A lone tyrosine sat among the alanines and polar side chains of the binding site, a patch of helices and an adjoining loop on a bacterial ABM domain-containing protein.

The target sequence was: MFARVRITSGVPEKIDDGIRHFRENVVASYKDVAGFKGAYLLVNRKNGKVVGITLWDAEDNMRATEKASEQLRAAGSQVVSGTTPPPEEYEVVVQP

The starting binder was a nanobody: QVQLQESGGGLVQAGGSLRLSCAASRSDFKIFTMNWYRQPPGMQRELVATIIGITSTNYADSVKGRFTISRDRARNTVYLQMNSLKPEDTGVYYCNALALGTTRAGVYDYWGQGTQVTVSS

Here is the predicted structure of the unmutated complex.
């Protein structure tokens, strides 16, 4: 299993807008997509950092969504008035 | 494959309104972005409006405050409400969709055939 991880530095006051964007635009866009296995959105309400995680059954399926991921990231960064560095990609080696 | 069909174009006087629609013919893809482009006479195609998901919208400066893009995910349809039309809005308007495969992985790019909008002075 593979993960794409994006960390966005936004403003704390806009976190709820970012959560709504992730639910309505990101998760809804990935539901039933080939190889999609789930997602997490982690938030730190003190500093406005948001960690988006999408999970994929194979590396090739994850990489096939890169263009969509970039557009969804750009929209999300705008919503939270934030910046998002390039994503990091990981293999999931432990999952309970 | 997704087939896109635009409708709602026509001839309108300056200051008038039109509503363009673009319907997608299949649902075995997950459309994540819908765009409207236009091609003015003798000019290159230009992006007019974008909707990512259902709530994230962006507009070209030339149409901000006059045009509104919206999407009905259940009907696989995107709309462009065009108000306060000007002669410079004249052109062929194209619907564009970016979609993710539900069976075969990938990002797929689909275009409609275009609909003519003519704004007379």
């Amino acid at each position: 299993m593979f993960a794409r991880v994006r960390i966005t530095s936004g403003v704390p006051e806009k976190i709820d807008d970012g959560i709504r964007h992730f639910r309505e635009n990101v998760v809804a866009s990935y539901k039933d997509v080939a190889g999609f296995k789930g997602a997490y959105l982690l938030v730190n309400r003190k500093n406005g950092k948001v960690v988006g995680i999408t999970l994929w059954d194979a590396e090739d399926n994850m990489r096939a969504t890169e263009k969509a991921s970039e557009q969804l990231r750009a929209a999300g960064s705008q919503v939270v008035s934030g910046t998002t560095p390039p994503p990091e990609e990981y293999e999931v080696v432990v999952q309970p | 494959q997704v087939q896109l069909q635009e409708s709602g174009g026509g001839l309108v006087q300056a200051g008038g309104s039109l509503r363009l629609s673009c319907a997608a013919s299949r649902s075995d893809f997950k459309i994540f972005t819908m765009n409207w482009y236009r091609q003015p006479p003798g000019m290159q195609r230009e992006l007019v409006a974008t909707i990512i998901g259902i709530t994230s919208t962006n507009y070209a400066d030339s149409v901000k405050g006059r045009f509104t893009i919206s999407r009905d995910r259940a009907r696989n349809t995107v709309y462009l409400q065009m108000n306060s039309l000007k002669p410079e809005d004249t052109g062929v308007y194209y619907c564009n969709a970016l979609a993710l495969g539900t069976t075969r992985a990938g990002v797929y790019d689909y275009w409609g055939q275009g609909t003519q909008v003519t704004v007379s002075s």

All structures and binding effects here were predicted by computation, and experiments might disagree. Residues are numbered sequentially along each chain, not by an antibody scheme.

In the starting model, Leu100 of the binder's CDR3 rested against that tyrosine, Tyr30, and the target's Val33, Thr65 and Ala68. The binder's Gly101 made a backbone-to-backbone hydrogen bond with Ala34 in the target's loop. CDR2 lay against the helices around target Asn25 and Leu72, while CDR1 reached from target Ala28 to Gln71. This design served as the first running best.

Trial 1 combined G53T/G101F and was predicted to be severely damaging. The binder's Gly53 had grazed target Asn25 and Ser29, and its Gly101 had bonded to target Ala34. With both replaced, the nanobody could not be placed reliably, so there were no new contacts to interpret. Glycine fits tight spaces and adopts backbone angles that other residues resist, and either position may have needed those properties.

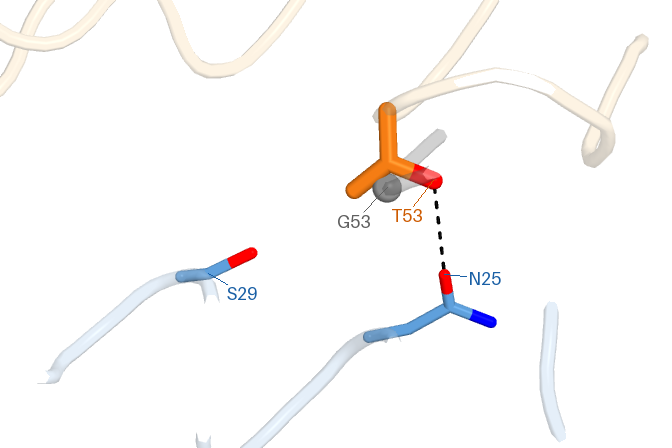
The G53T replacement is shown with target Asn25 and Ser29, with the old side chain in gray, the new one in orange and target residues in blue. In every panel, a dashed line is a polar contact in that particular model; a bond that most other predictions lack is treated as absent in the text.

Trial 2, I54N, left predicted binding about where it was. In CDR2, isoleucine had leaned on target Glu24, whereas asparagine hydrogen-bonded to that residue's backbone and kept its own backbone bond to target Asn25. Meanwhile, Arg73 of the binder's framework lost its bond to the Glu24 backbone. One polar contact may simply have stood in for another, and the starting design remained the running best.

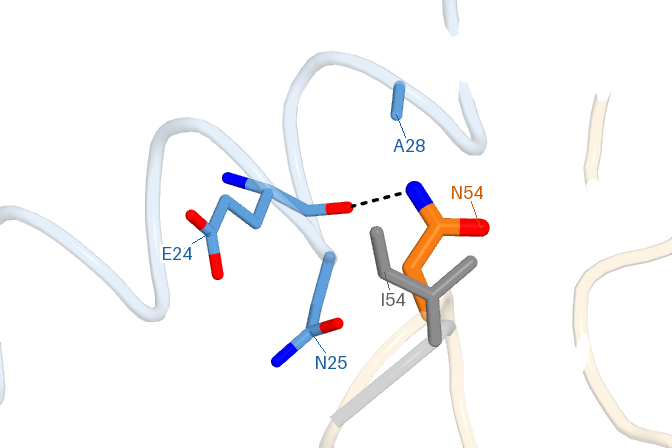
Binder I54N is shown with target Glu24, Asn25 and Ala28.

With G101D in trial 3, the modelled interface deteriorated sharply. The backbone bond to target Ala34 disappeared, and the aspartate only brushed target Val33 and Ala34. The binder's neighbouring Leu100 also lost touch with target Thr65, amid other gains and losses across the interface. Because this replacement came alone, it pointed directly to the value of glycine, which probably let CDR3 approach the target's loop closely enough for their backbones to pair.

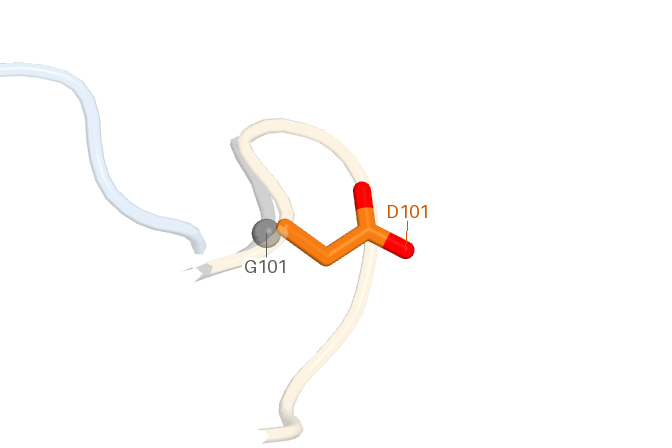
Binder G101D is shown, with no target residue near enough to be drawn.

Trial 4 introduced T102W, which was predicted to diminish binding. Threonine at this CDR3 position had lain against target Asp32. Tryptophan gave up that contact and made a backbone bond with target Ala34, while the binder's Arg73 again let go of target Glu24. Some packing was gained elsewhere, but the large ring may have been unable to settle beside Asp32 as the compact threonine had.

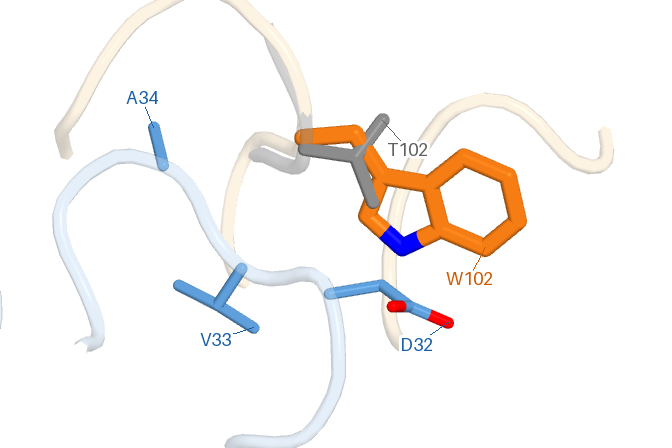
Binder T102W appears beside target Asp32, Val33 and Ala34.

The pair N58S/A105I, in trial 5, was predicted to be damaging. In CDR2, serine lost the asparagine's faint contact with target Gln78. In CDR3, isoleucine reached target Ala34 and Ala64 as well as Asn61, which alanine had already met. Elsewhere, binder Ile52 parted from target Ala75 and binder Arg73 from target Glu24. A wider local footprint thus came with a poorer design, though neither replacement could be blamed separately.

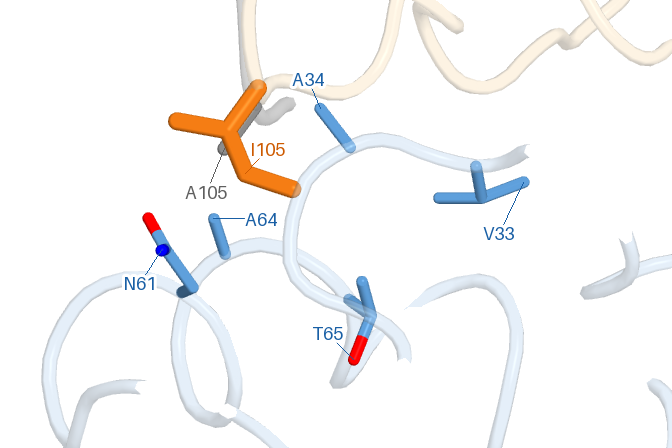
Binder A105I is drawn among target Val33, Ala34, Asn61, Ala64 and Thr65.

Trial 6 made the replacements K30V/F32Y/I54N and was predicted to boost binding. In CDR1, Lys30 had bonded to the backbone of target Ala28 and touched Val33, whereas valine nestled against target Ser29, Asp32 and Val33. The binder's Tyr32 kept the phenylalanine's contact with target Ala68 but not with Gln71. Binder Asn54 behaved as before, and binder Thr102 gained a backbone bond with target Ala34.

Since I54N alone had changed little, the CDR1 pair was the likelier source of the gain, perhaps because a short, branched side chain fitted the target's loop better than a flexible lysine. Neither was tested alone, however. All three replacements were carried into the new running best.

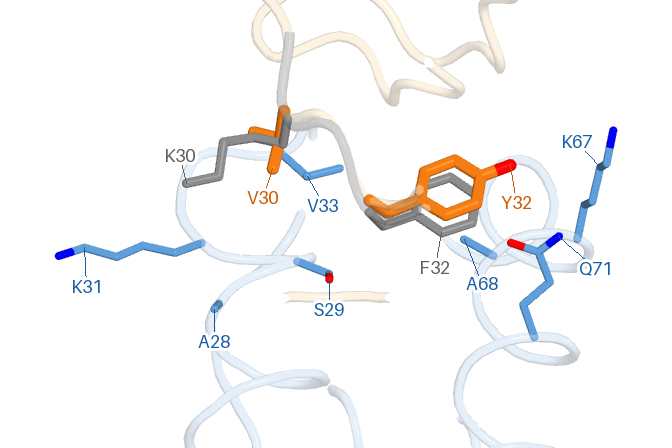
Binder K30V and F32Y are shown with target Ala28, Ser29, Lys31, Val33, Lys67, Ala68 and Gln71.

In trial 7, G53A/L98R/T102H was predicted to diminish binding greatly. The binder's Gly53 had skimmed target Asn25 and Ser29, its Leu98 had just reached target Gln71, and its Thr102 had engaged target Asp32 and Ala34. Afterwards, no trustworthy arrangement of the complex emerged. Both trials that replaced Gly53 ended this way, which suggested little room there, although each included other replacements that could have been responsible.

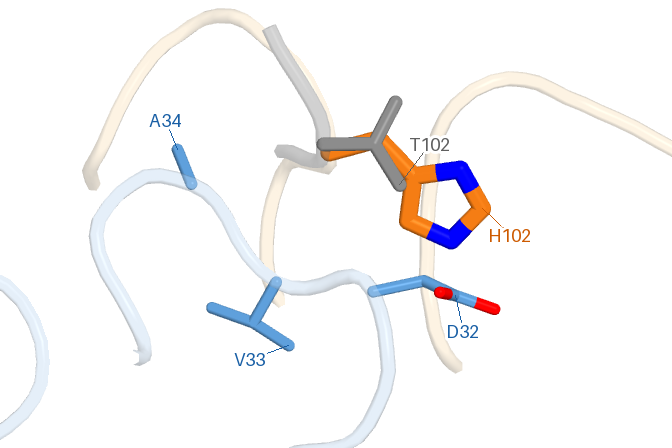
Binder T102H is shown next to target Asp32, Val33 and Ala34.

Trial 8 brought T33A/G101I, and the modelled interface deteriorated badly. Alanine in CDR1 could not keep the threonine's hydrogen bond to target Gln71. Isoleucine in CDR3 lost the backbone bond with target Ala34 and made only glancing contact with the loop. The two costs could not be separated, but a hydrophobic residue had now lost the same bond as aspartate, suggesting a problem of size or backbone shape more than of charge.

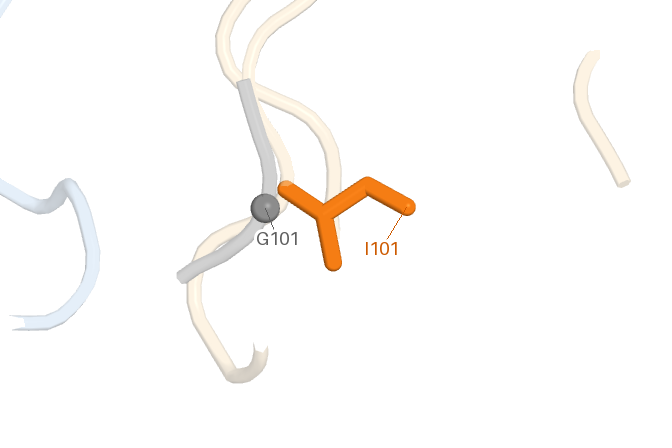
Binder G101I appears alone, as no target residue lay close enough to draw.

The replacements of trial 9, N54D/L98G, were predicted to be tolerated, with no clear change, and were not kept. Aspartate preserved the backbone bond to target Asn25 but lost the bond to the backbone of target Glu24, consistent with its lack of a side-chain hydrogen donor. Glycine removed a marginal contact with target Gln71. Binder Thr102 also lost its bond with target Ala34, while new packing against target Thr65 and Ala75 may have offset these losses.

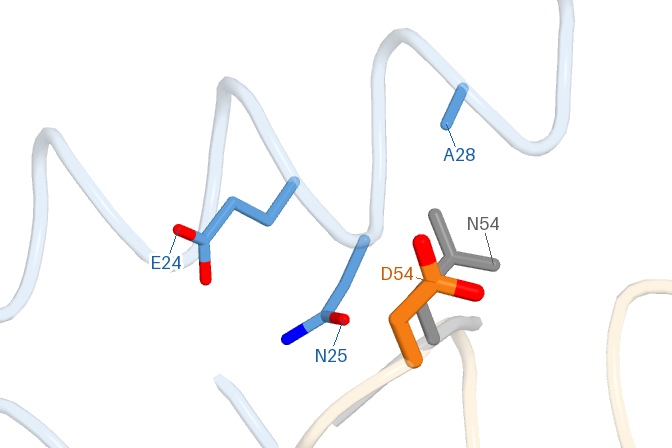
Binder N54D is drawn with target Glu24, Asn25 and Ala28.

Trial 10, R104N, was predicted to be neutral. Arginine and asparagine alike made only passing contact with target Ala34, so this CDR3 side chain probably contributed little. The backbone bond from binder Thr102 to target Ala34 again vanished without evident cost, and the running best stood.

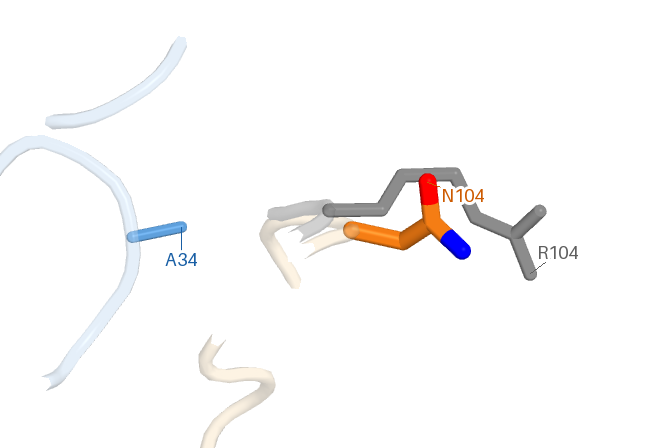
Binder R104N is shown near target Ala34.

When trial 11 introduced V107D, the modelled interface improved. In the running best, this CDR3 valine had only grazed target Ala64 and Lys67, but aspartate settled against Lys67. A negative side chain beside a positive lysine offered a plausible explanation, although the model showed packing and no specific salt bridge. Asp107 became part of the running best.

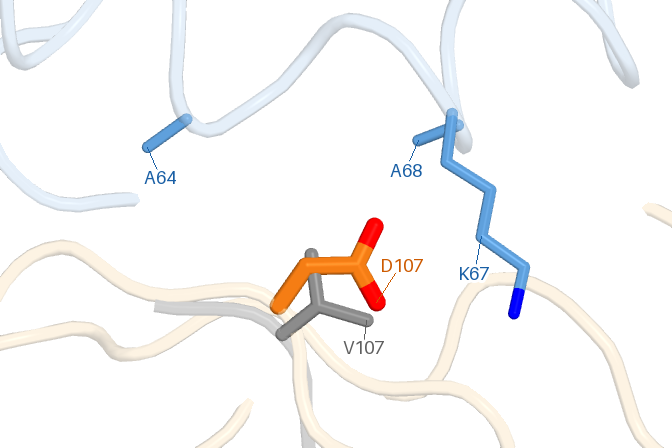
Binder V107D is shown with target Ala64, Lys67 and Ala68.

Trial 12 paired L100I/D109E and was predicted to be damaging. Isoleucine met the same target residues as leucine had, namely Tyr30, Val33, Thr65 and Ala68, while glutamate lost the aspartate's light touch on target Lys67. These contacts did not readily explain the result. Isoleucine branches closer to the backbone and may have fitted less comfortably, but the change at binder position 109 could also have mattered.

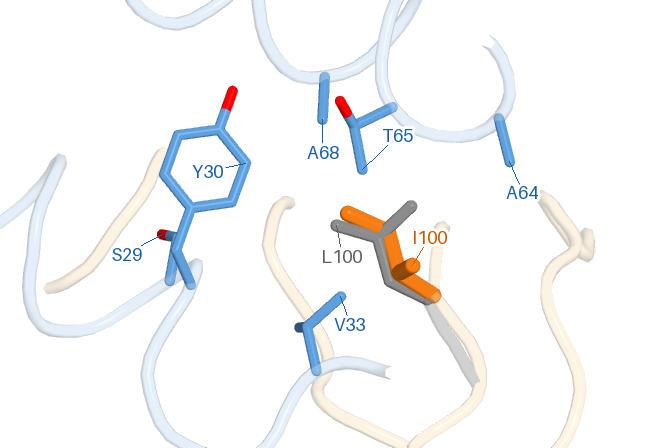
Binder L100I is drawn among target Ser29, Tyr30, Val33, Ala64, Thr65 and Ala68.

In trial 13, L98F made no appreciable difference to predicted binding. The phenylalanine in CDR3 lay against target Lys67 and Gln71, which leucine had scarcely reached. Covering such flexible, polar side chains with a ring may have offered little reward, and the replacement was not retained.

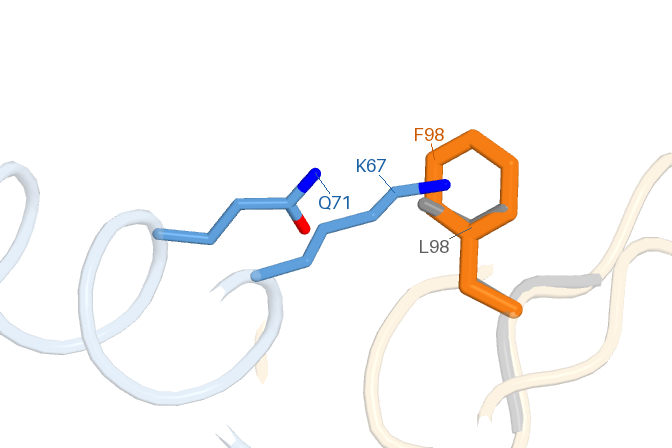
Binder L98F appears with target Lys67 and Gln71.

Trial 14, S56A/T102I, was predicted to be advantageous. Alanine in CDR2 remained at the fringe of target Asn25 and Ala75 and now also brushed His21. Isoleucine in CDR3 kept both the contact with target Asp32 and the backbone bond with Ala34. The binder's Arg73 lost a bond that it had by then formed to the backbone of target Ala28.

The contacts gave no clear reason for the gain. Both replacements exchanged a hydroxyl-bearing side chain for a nonpolar one, which may have lowered the cost of shedding water, and isoleucine retained the branched shape of threonine that tryptophan had lacked. The pair entered the running best together.

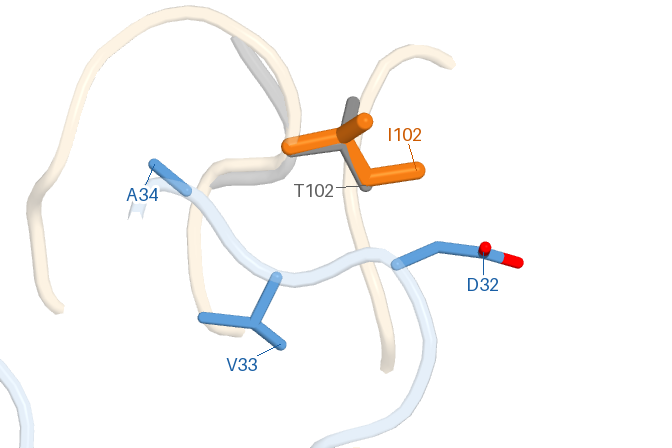
Binder T102I is shown beside target Asp32, Val33 and Ala34.

With L98N in trial 15, the modelled interface neither improved nor deteriorated, and leucine stayed. Asparagine sat at the edge of target Lys67 and Gln71, much as leucine had. Together with the glycine and phenylalanine variants, this suggested that the target asked little of binder position 98.

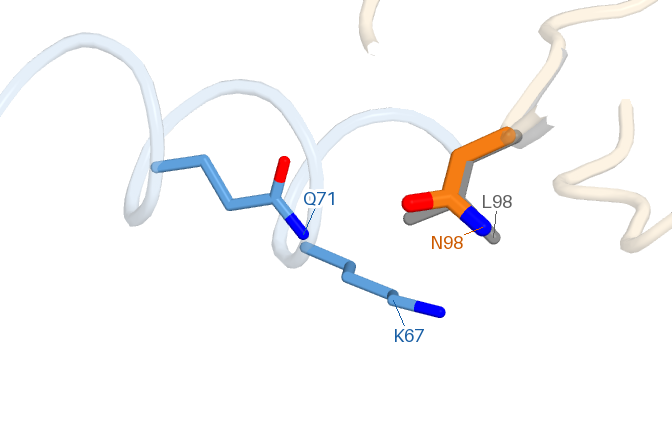
Binder L98N is drawn with target Lys67 and Gln71.

Trial 16 combined I52R/D107G, which was predicted to diminish binding steeply. Isoleucine in CDR2 had rested on target Gln71 and Leu72. Arginine hydrogen-bonded to Gln71 and reached target Ala75, but abandoned Leu72. Glycine in CDR3 lost the contact with target Lys67 and only skimmed Ala64. The loss of hydrophobic packing, of a favourable charge pairing, or of both probably outweighed the new bond, and neither replacement was kept.

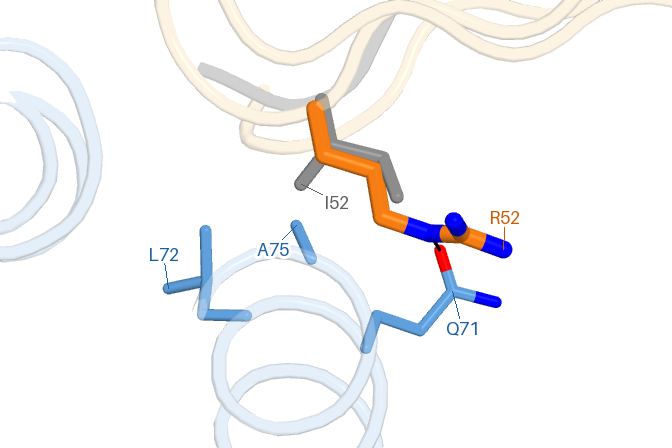
Binder I52R is shown with target Gln71, Leu72 and Ala75.

The best design overall came from trial 14. It carried K30V/F32Y/I54N/S56A/T102I/V107D, had a confidently modelled interface and was predicted to bind far better than the starting nanobody.

Its sequence was: QVQLQESGGGLVQAGGSLRLSCAASRSDFVIYTMNWYRQPPGMQRELVATIIGNTATNYADSVKGRFTISRDRARNTVYLQMNSLKPEDTGVYYCNALALGITRAGDYDYWGQGTQVTVSS

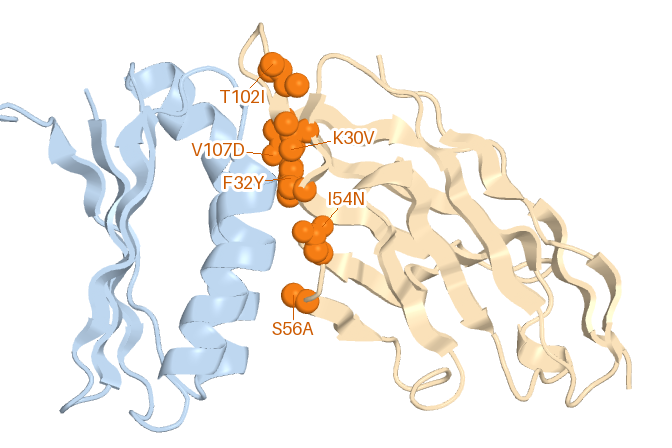
The whole final complex is shown with the target in pale blue, the binder in pale orange and the side chains that differed from the start as orange spheres.

Taken together, the predictions favoured a binder whose CDR3 backbone ran close to the target's loop. The clearest preference was for Gly101, bonded to target Ala34. It was best flanked by Leu100, lying on the patch around target Tyr30, and by a compact, branched residue such as Ile102 against target Asp32. An acidic side chain at binder position 107, facing target Lys67, was the only gain traced to a single replacement.

In the other loops, the evidence came largely from combined replacements and modelled contacts. The favoured CDR1 placed Val30 against target Ser29 and Val33, Tyr32 on target Ala68, and Thr33 within bonding reach of target Gln71. The favoured CDR2 kept hydrophobic Ile52 on target Leu72, small residues at positions 53 and 56, and hydrogen bonds from Asn54 and Thr55 to the stretch at target Glu24 and Asn25. Binder positions 54, 98 and 104 allowed some variety.

The predictions argued most directly against a side chain at binder position 101 and a bulky ring at 102. Less certainly, they disfavoured enlarging binder Gly53 or Ala105, putting arginine at 52, removing the hydroxyl at 33 or altering the branching of Leu100.